# Designing a minibinder against a putative acetyltransferase from Flavobacteriaceae

The target is a putative acetyltransferase from Flavobacteriaceae, and the sequence used may be one domain of it.

Target sequence: MNLVKAAINDNKLLTEITIASKSHWGYSEVEIKKWIPELTITSEYLQKNYVYKLIASDKLVGFFAFIIRSKDTIELDFFFVSQKHIGSGYGAVLMNHFLAKVKELKYHKVFLIADPNAEKFYAKFGFKVTNYKKSNIIGRLLPVMEKTFE

Starting minibinder: MSELEKVISELEELLEDEEKLKSMTADDFVSAVFSAMGKAFEGDLSSSAFEEYWEAGERMVRLMEKYNLNTYEGRRAALREFLEYVKRMEASQ

A model of the two together, with the target as the first chain:
Amino acid sequence: MNLVKAAINDNKLLTEITIASKSHWGYSEVEIKKWIPELTITSEYLQKNYVYKLIASDKLVGFFAFIIRSKDTIELDFFFVSQKHIGSGYGAVLMNHFLAKVKELKYHKVFLIADPNAEKFYAKFGFKVTNYKKSNIIGRLLPVMEKTFE
Amino acid sequence: MSELEKVISELEELLEDEEKLKSMTADDFVSAVFSAMGKAFEGDLSSSAFEEYWEAGERMVRLMEKYNLNTYEGRRAALREFLEYVKRMEASQ
């Protein structure tokens, strides 16, 4: 099992994983179509940001992407498990690898804007809600969650 | 008490708590194991501590491939085997 930096040509594959995950959690095709620009991972994004794939038993089980926001703070921008691996514990494996990478890089704060379906998952890893942002869906709020190290 | 002894104690308590172990999802189970390991290495910045944490993660993934963590029996078997791994790690220090 390896955490592997994504290559420039992974853009289509990672976009497919992201969109499939949204469909798995029950979002409609109409909603997903509205989100396609935000869910599309481009070659440019892969060149500019830190994107890692988790490979287990020669299979891509998930990926994460993060953005350095300051010398002390990282934003977790993408965090997705391959659809066929959802519910098998690989989300926790992926999060463990992300948090280990953050500690290796010596950052002290991580924040993210969570899908509401994922709030409980992130909370298990010590993320706490600090704010809410509006979604494009009326009445839907996205929790802003933070974890501090040390 | 060493940090690994604390992890062993926490995971042994989980193994003995049959009702909790039965009620967990696969993600709950893996999260609980990694949470226990993370506490042992939180604040320790040595490269050997990061290597041990990473190796424990690799071990858990192999157990996820060996056992069906969506069943109580699979979670129980995986936890027993993971505990043996951590006990060997602790004994080698």

Every structure and every outcome described here comes from computer models, and no experiment has tested any of them.

## 1. E58K

The first variant replaces a negative side chain with a positive one. E58 lies on the binder's helix 4, where it rests against M1, the first residue of the target. The swap reverses the charge but keeps a long, flexible chain.

The change is predicted to be harmless, neither helping nor hurting to any clear degree, so the working design keeps E58. In the model K58 still lies against M1, and further along the helix the binder's E65 picks up a hydrogen bond to the backbone of the target's S57. Glutamate and lysine both have a carbon chain that can cover M1, which may be why the sign of the charge seems to matter little here.

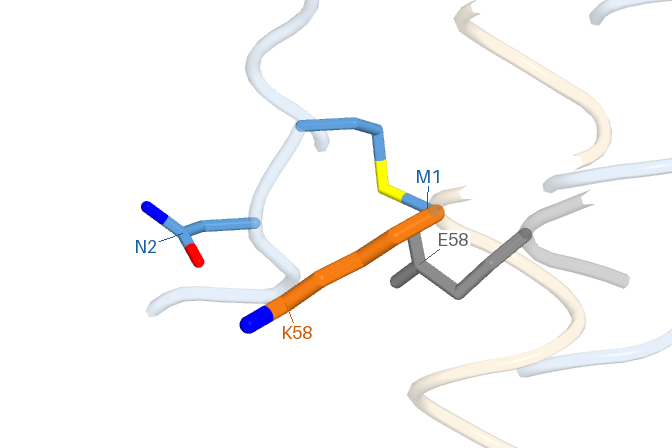
E58K on the binder, with the old side chain in gray, the new one in orange and the target's M1 and N2 in blue. Only one of the repeated predictions is pictured each time, with dashes for its possible hydrogen bonds; the text follows the consensus of the predictions, so the two can differ.

## 2. F41Q

F41 sits towards the end of helix 3. In the working design its aromatic ring makes only slight contact with the target's K103. The swap to glutamine trades that ring for a polar, uncharged chain.

No real change in affinity is expected, and F41 stays. Q41 has no lasting contact with the target in the model. Since the phenylalanine was doing little at the interface in this pose, there was probably little to lose.

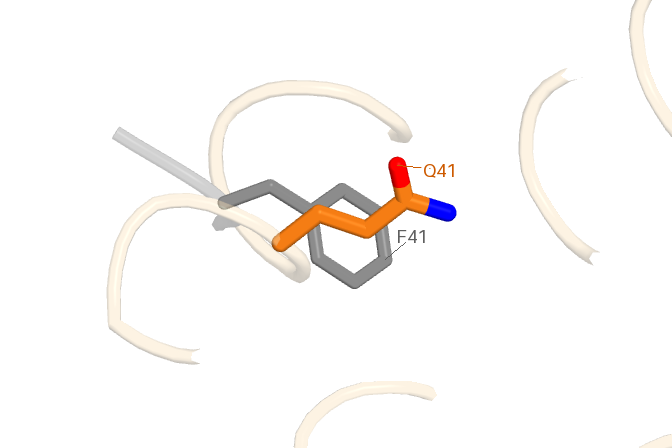
F41Q on the binder, where no target residue lies close enough to be drawn.

## 3. E42Y

Next to F41 on helix 3 is E42, which also makes only slight contact with K103 of the target. This variant puts a large aromatic residue in place of the acid.

The prediction is again neutral: the swap looks harmless, and the working design is left as it was. Y42 does find new neighbors, lying against the target's L99 and F149, both of them hydrophobic. The added contact may be offset by the loss of a negative charge in a neighborhood that includes the target's K103 and K147.

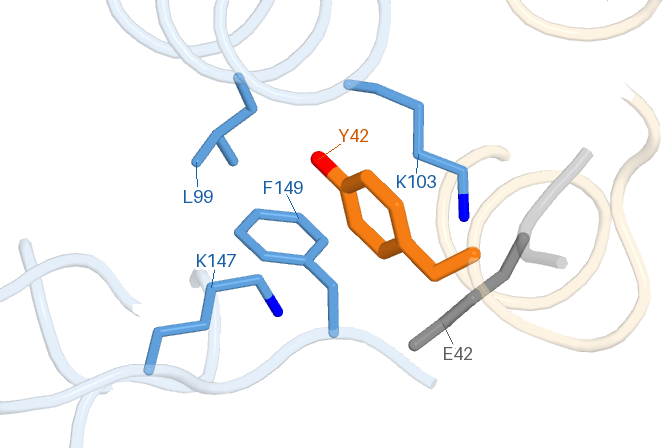
E42Y on the binder, shown with the target's L99, K103, K147 and F149.

## 4. E58D

This variant returns to E58, the helix 4 residue resting on M1 of the target. Aspartate keeps the negative charge on a side chain one carbon shorter.

Affinity is expected to hold about level, so E58 remains. D58 still touches M1. Around it the contacts shift a little: the binder's V61 gains the target's Y90, while W54 loses A100. Together with E58K, this suggests a tolerant position, where neither the charge nor the exact length of the chain counts for much.

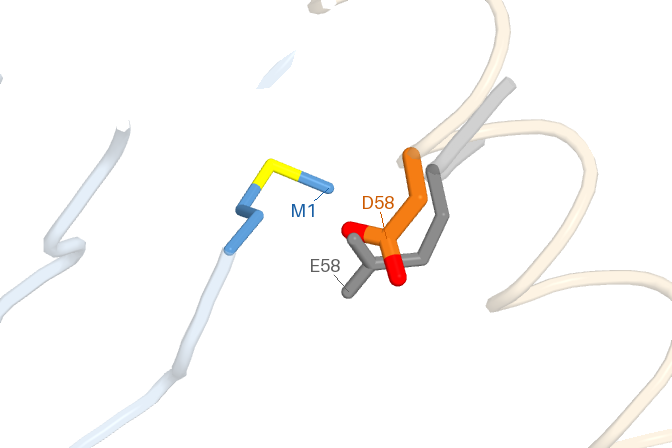
E58D on the binder, beside the target's M1.

## 5. V61F

V61 is one turn further along helix 4. Its compact, branched side chain fits against M1 and V93 of the target, both hydrophobic. Phenylalanine is hydrophobic too, but much larger.

The swap is predicted to be harmful, and V61 is kept. The model does not settle on a trustworthy position for F61, so its contacts can't be read. One plausible reason is size: a space that suits valine may not have room for an aromatic ring.

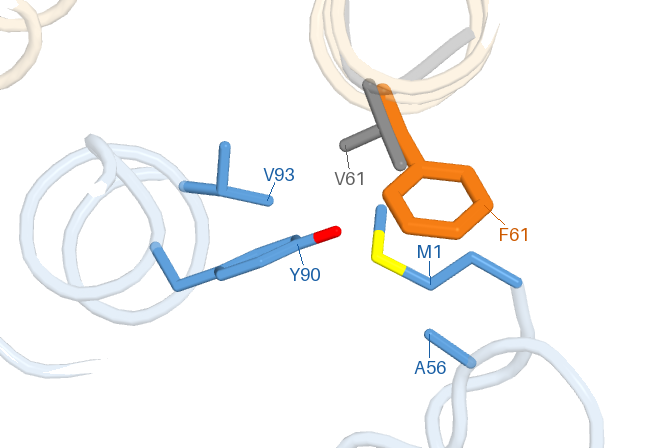
V61F on the binder, with the target's M1, A56, Y90 and V93.

## 6. V30A

On helix 3, V30 lies against G89 and A92 of the target, two of its smallest residues. The swap to alanine trims the side chain to a single carbon.

This variant is predicted to be strongly helpful, with a large gain over the working design, and A30 is carried forward. A30 itself touches less than valine did, keeping G89 and losing A92. The gains lie elsewhere on the same helix: F34 and S35 both reach the target's F125, and the backbone of E42 forms a hydrogen bond to K103. The hydrogen bond between E65 and S57 is lost. A smaller residue at this point may let the helix settle closer to the target, so that its neighbors make the contacts instead.

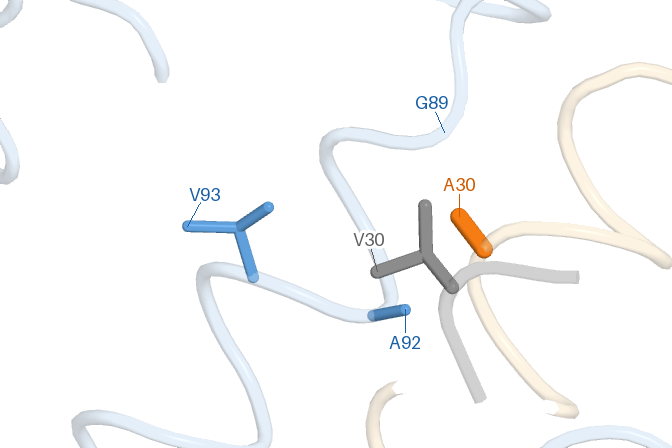
V30A on the binder, facing the target's G89, A92 and V93.

## 7. D28A with A30G

Two swaps on helix 3 are made together. D28 forms a salt bridge with K124 of the target, and alanine would remove its charge. A30, newly in place, rests on the target's G89, and glycine would remove its last side-chain carbon.

The pair is expected to reduce affinity severely, so both residues stay as they were. Neither new residue is placed with confidence, which leaves their contacts unknown. Loss of the charge facing K124 is a likely contributor, but this variant alone can't divide the blame between the two swaps.

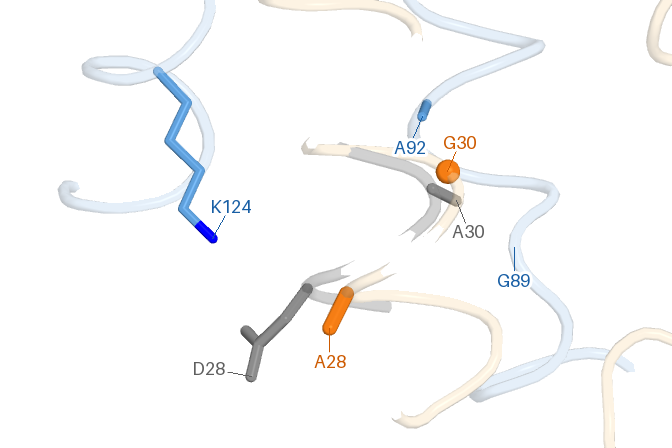
D28A and A30G on the binder, with the target's G89, A92 and K124.

## 8. A26E with G43S

These two swaps fall near opposite ends of helix 3. A26, close to its start, rests against S88 in a target loop, and glutamate would make it longer and negatively charged. G43, close to its end, makes only a glancing contact with the target's K103, and serine would add a small polar group.

Together they are predicted to be very harmful, and neither is kept. The model gives no dependable position for E26 or S43. A long charged chain may be hard to fit where alanine sits close to the target loop, though that remains a guess, because the two swaps were not tried apart.

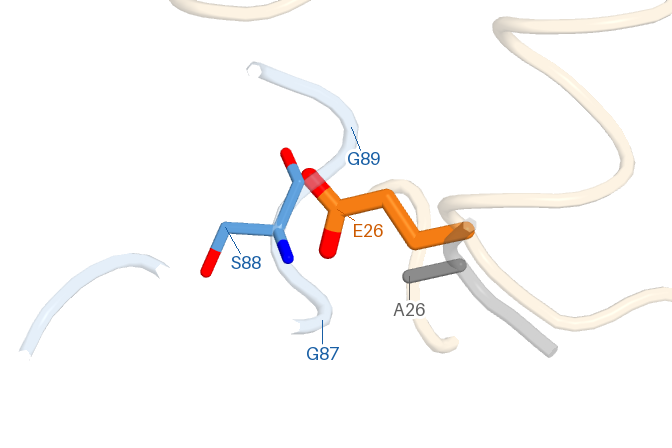
A26E on the binder, near the target's G87, S88 and G89.

## 9. D28S

Here D28 is changed alone. The salt bridge to the target's K124 is again at stake, since serine is small and polar but carries no charge.

A large loss of affinity is expected, and D28 stays. S28 keeps no lasting contact with the target, and the backbone hydrogen bond from E42 to K103 disappears as well. The simplest reading is that K124 wants a negative partner, and a neutral polar group does not replace it.

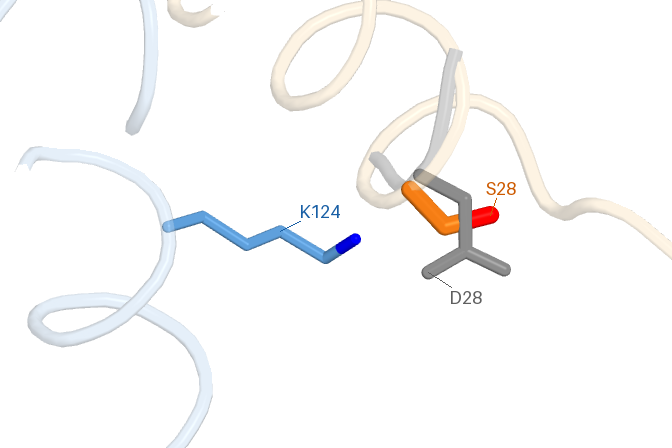
D28S on the binder, opposite the target's K124.

## 10. F34Y

F34, in the middle of helix 3, lies among A92, V93, N96 and F125 of the target. Tyrosine keeps the aromatic ring and adds a hydroxyl group.

The swap is predicted to be harmful, though not on the scale of the D28 changes, and F34 is retained. Y34 touches the same four target residues, so the list of contacts does not account for the drop. The added hydroxyl may be poorly served in mostly hydrophobic surroundings.

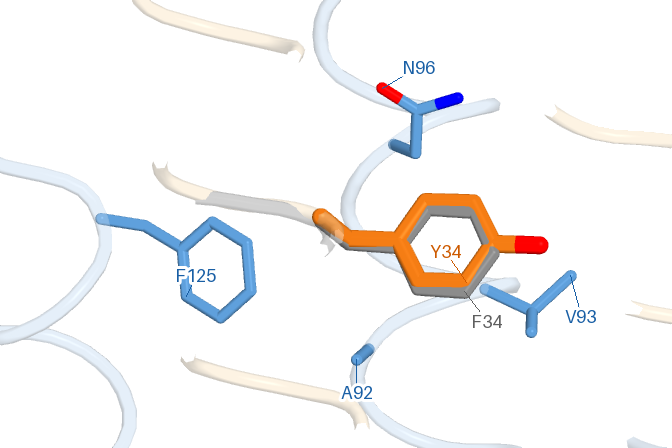
F34Y on the binder, among the target's A92, V93, N96 and F125.

## 11. S31K

S31 is a small residue on helix 3 that rests against the aromatic ring of the target's F125. Lysine would put a long, positively charged chain there.

This variant is expected to reduce affinity drastically, and the working design keeps S31. The model can't place K31 reliably, so there are no new contacts to describe. The target's own K124 is next to F125, and a second positive charge in that area is likely to be unwelcome.

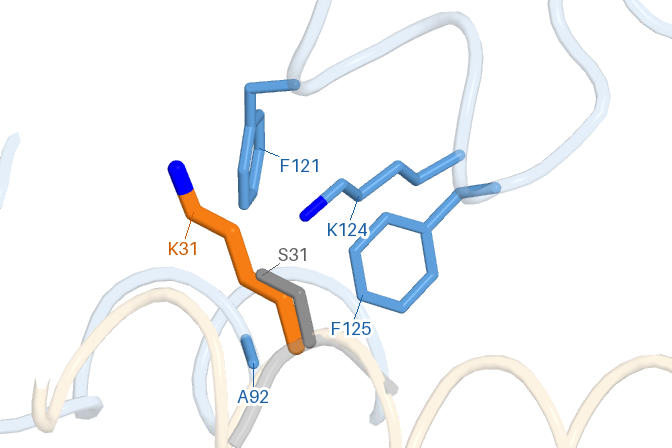
S31K laid onto the earlier design's pose, with the target's A92, F121, K124 and F125.

## 12. Y53S

Y53 is on helix 4. Its side chain both packs against the target's N96 and forms a hydrogen bond with it. Serine keeps a hydroxyl group but gives up the ring.

The prediction is a plain loss, and Y53 stays. Contact with N96 survives only as a hydrogen bond from the backbone of S53. Nearby, the binder's F50 now touches A100 and E104 of the target, and W54 reaches L3. On helix 3, S35 loses F125 and E42 loses its backbone hydrogen bond to K103. Without the tyrosine ring the binder seems to sit differently, and the new contacts do not appear to make up for the old ones.

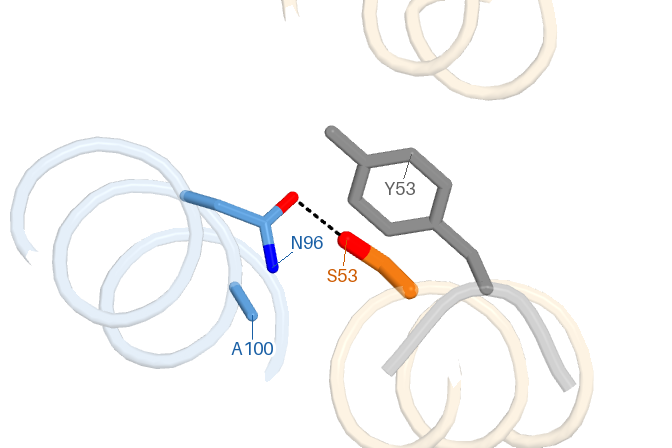
Y53S, with the old binder laid onto the new pose, near the target's N96 and A100.

## 13. N70Q

N70 belongs to a loop after helix 4 and makes only marginal contact with the target's G87. Glutamine carries the same amide group on a chain one carbon longer.

This swap is predicted to be helpful, and Q70 joins the working design. Its side chain forms a hydrogen bond to the backbone of G87. The extra length probably lets the amide reach a partner that asparagine could not.

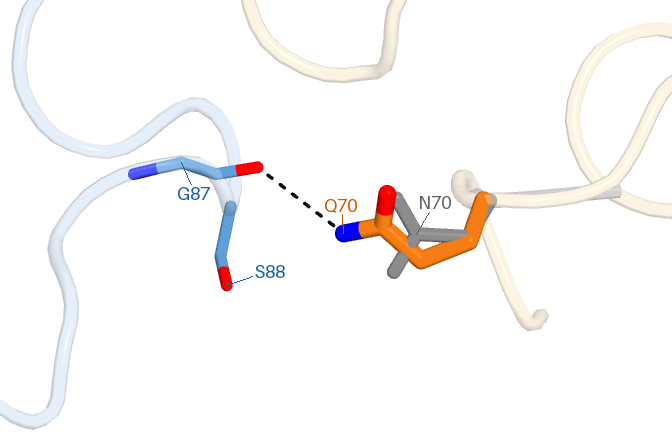
N70Q on the binder, beside the target's G87 and S88.

## 14. E42K

E42 is revisited, now in a different setting from the one where tyrosine was tried. In the current working design it forms a salt bridge with the target's K147, packs against F149 and makes a backbone hydrogen bond to K103. Lysine would reverse its charge.

The variant is predicted to be very harmful, and E42 is kept. K42 loses all three of those contacts and comes only marginally near the target's E150, while W54 gains a contact with N96. A positive side chain would face K103 and K147, so repulsion is a likely reason.

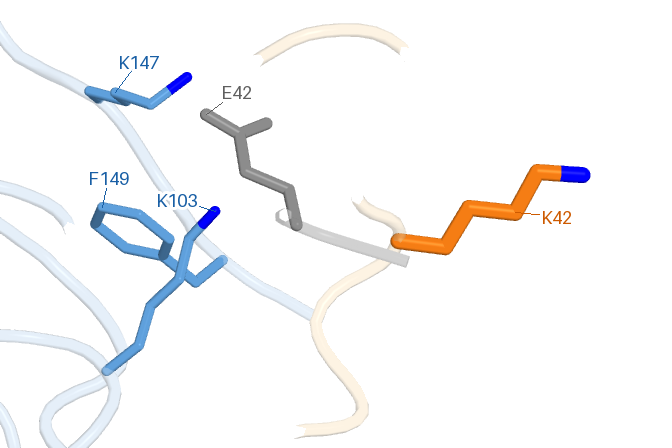
E42K on the binder, with the target's K103, K147 and F149.

## 15. M37L

M37, on helix 3, has no lasting contact with the target. Leucine is also hydrophobic, but branched and less flexible.

The swap is expected to enhance affinity, and L37 is carried forward. The contacts do not explain this, since L37 has no lasting contact either. An effect within the binder itself is possible, but nothing here shows it.

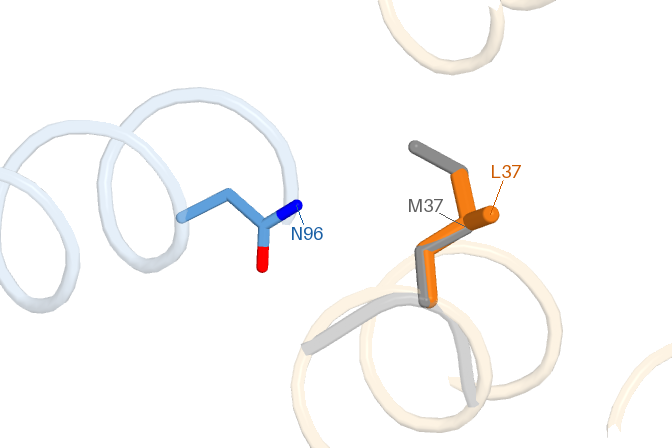
M37L on the binder, with the target's N96 as the nearest residue drawn.

## 16. D28Y

Another replacement for D28 is tried, still opposite K124 of the target. Tyrosine exchanges the charge of the salt bridge for a large aromatic ring.

Affinity is expected to fall steeply, and D28 remains in place. Y28 does lie against K124, so contact as such is not missing. What is missing is the negative charge, in line with the result for serine.

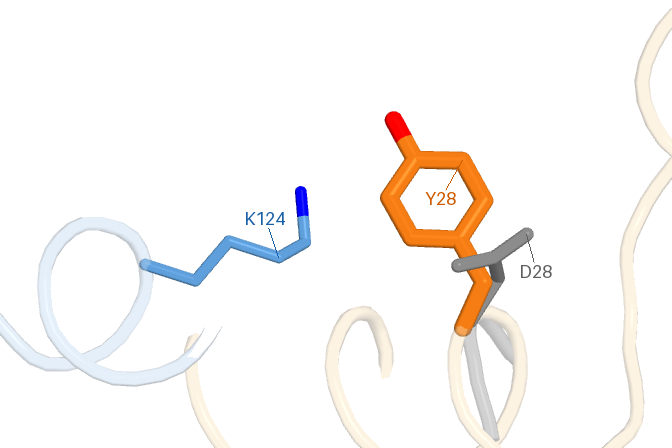
D28Y on the binder, against the target's K124.

## 17. D27S

D27, near the start of helix 3, meets the target's glycine-rich loop. It packs against G87, and its side chain forms hydrogen bonds to the backbone of S88 and G89. Serine is shorter and uncharged.

The swap is predicted to be severely harmful, so D27 is retained. S27 has no position the model can vouch for. Serine can also form hydrogen bonds, but its shorter side chain may not reach the loop as aspartate does.

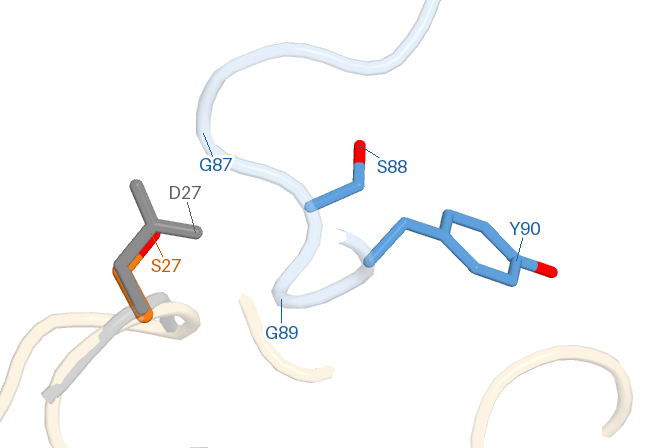
D27S on the binder, near the target's G87, S88, G89 and Y90.

## 18. S35A with F41Y

Two more helix 3 residues change together. S35 packs against the target's F125, and alanine would remove its hydroxyl. F41, which made little contact in the starting design, now packs against A100 and K103 and forms a backbone hydrogen bond to K103. Tyrosine would add a hydroxyl to its ring.

The pair is predicted to be helpful, and both swaps are carried forward. A35 still touches F125, and Y41 keeps every contact that F41 had. The contacts therefore don't explain the gain, and it can't be assigned to either swap. Losing a polar group beside an aromatic ring is one possible contribution.

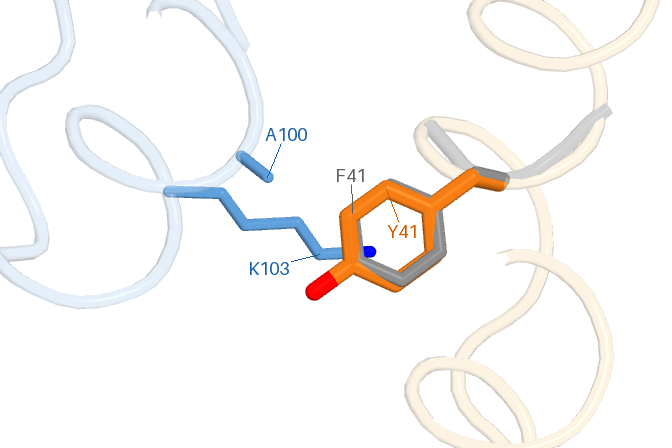
F41Y on the binder, with the target's A100 and K103.

## The resulting design

The best design overall is the one that includes this last pair. It differs from the starting minibinder by V30A, S35A, M37L, F41Y and N70Q, and is predicted to bind far better than the start.

Final design: MSELEKVISELEELLEDEEKLKSMTADDFASAVFAALGKAYEGDLSSSAFEEYWEAGERMVRLMEKYNLQTYEGRRAALREFLEYVKRMEASQ

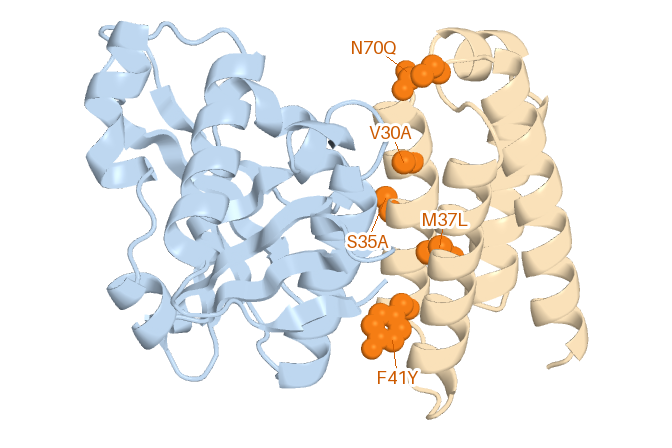
The whole final complex, with the target in pale blue, the binder in pale orange and the side chains that differ from the start as orange spheres.

## What this target wants from a binder

Helix 3 carries most of the predicted interface, and its acidic residues are the clearest requirement. Position 28 needs a negative charge facing the target's K124: serine and tyrosine each fail there, and alanine fails in a pair. Position 27 favors aspartate, which can bond to the backbone of the S88 and G89 loop. Position 42 favors glutamate once the helix is seated against K147 and F149. Tyrosine there looked neutral in the starting design, but it was not tried again later.

Between these acids, the predictions favor small side chains where the helix runs close to the target. Alanine beats valine at position 30, and serine far outperforms lysine at 31. Alanine at 26 and 35 fits the same pattern, with less certainty because those positions changed only alongside others. Position 34 wants phenylalanine, whose plain ring suits A92, V93 and F125 better than tyrosine. Position 41 accepts tyrosine, though its own share of the gain is unknown.

On helix 4, valine at 61 suits M1 and V93 better than phenylalanine. Position 58 is forgiving. Tyrosine at 53 was better than serine when tested, even though it is not among the main contacts of the final design. W54 and M64 make hydrophobic contacts throughout but were never varied, so their importance is untested. In the loop that follows, glutamine at 70 is favored for its reach to the backbone of G87.

The main thing to avoid is positive charge on helix 3 near K103, K124 and K147. Bulk where the helices sit close to the target is also disfavored, as is giving up a charged contact for a neutral one. Leucine at 37 is worth keeping, with the reminder that its benefit is predicted but unexplained.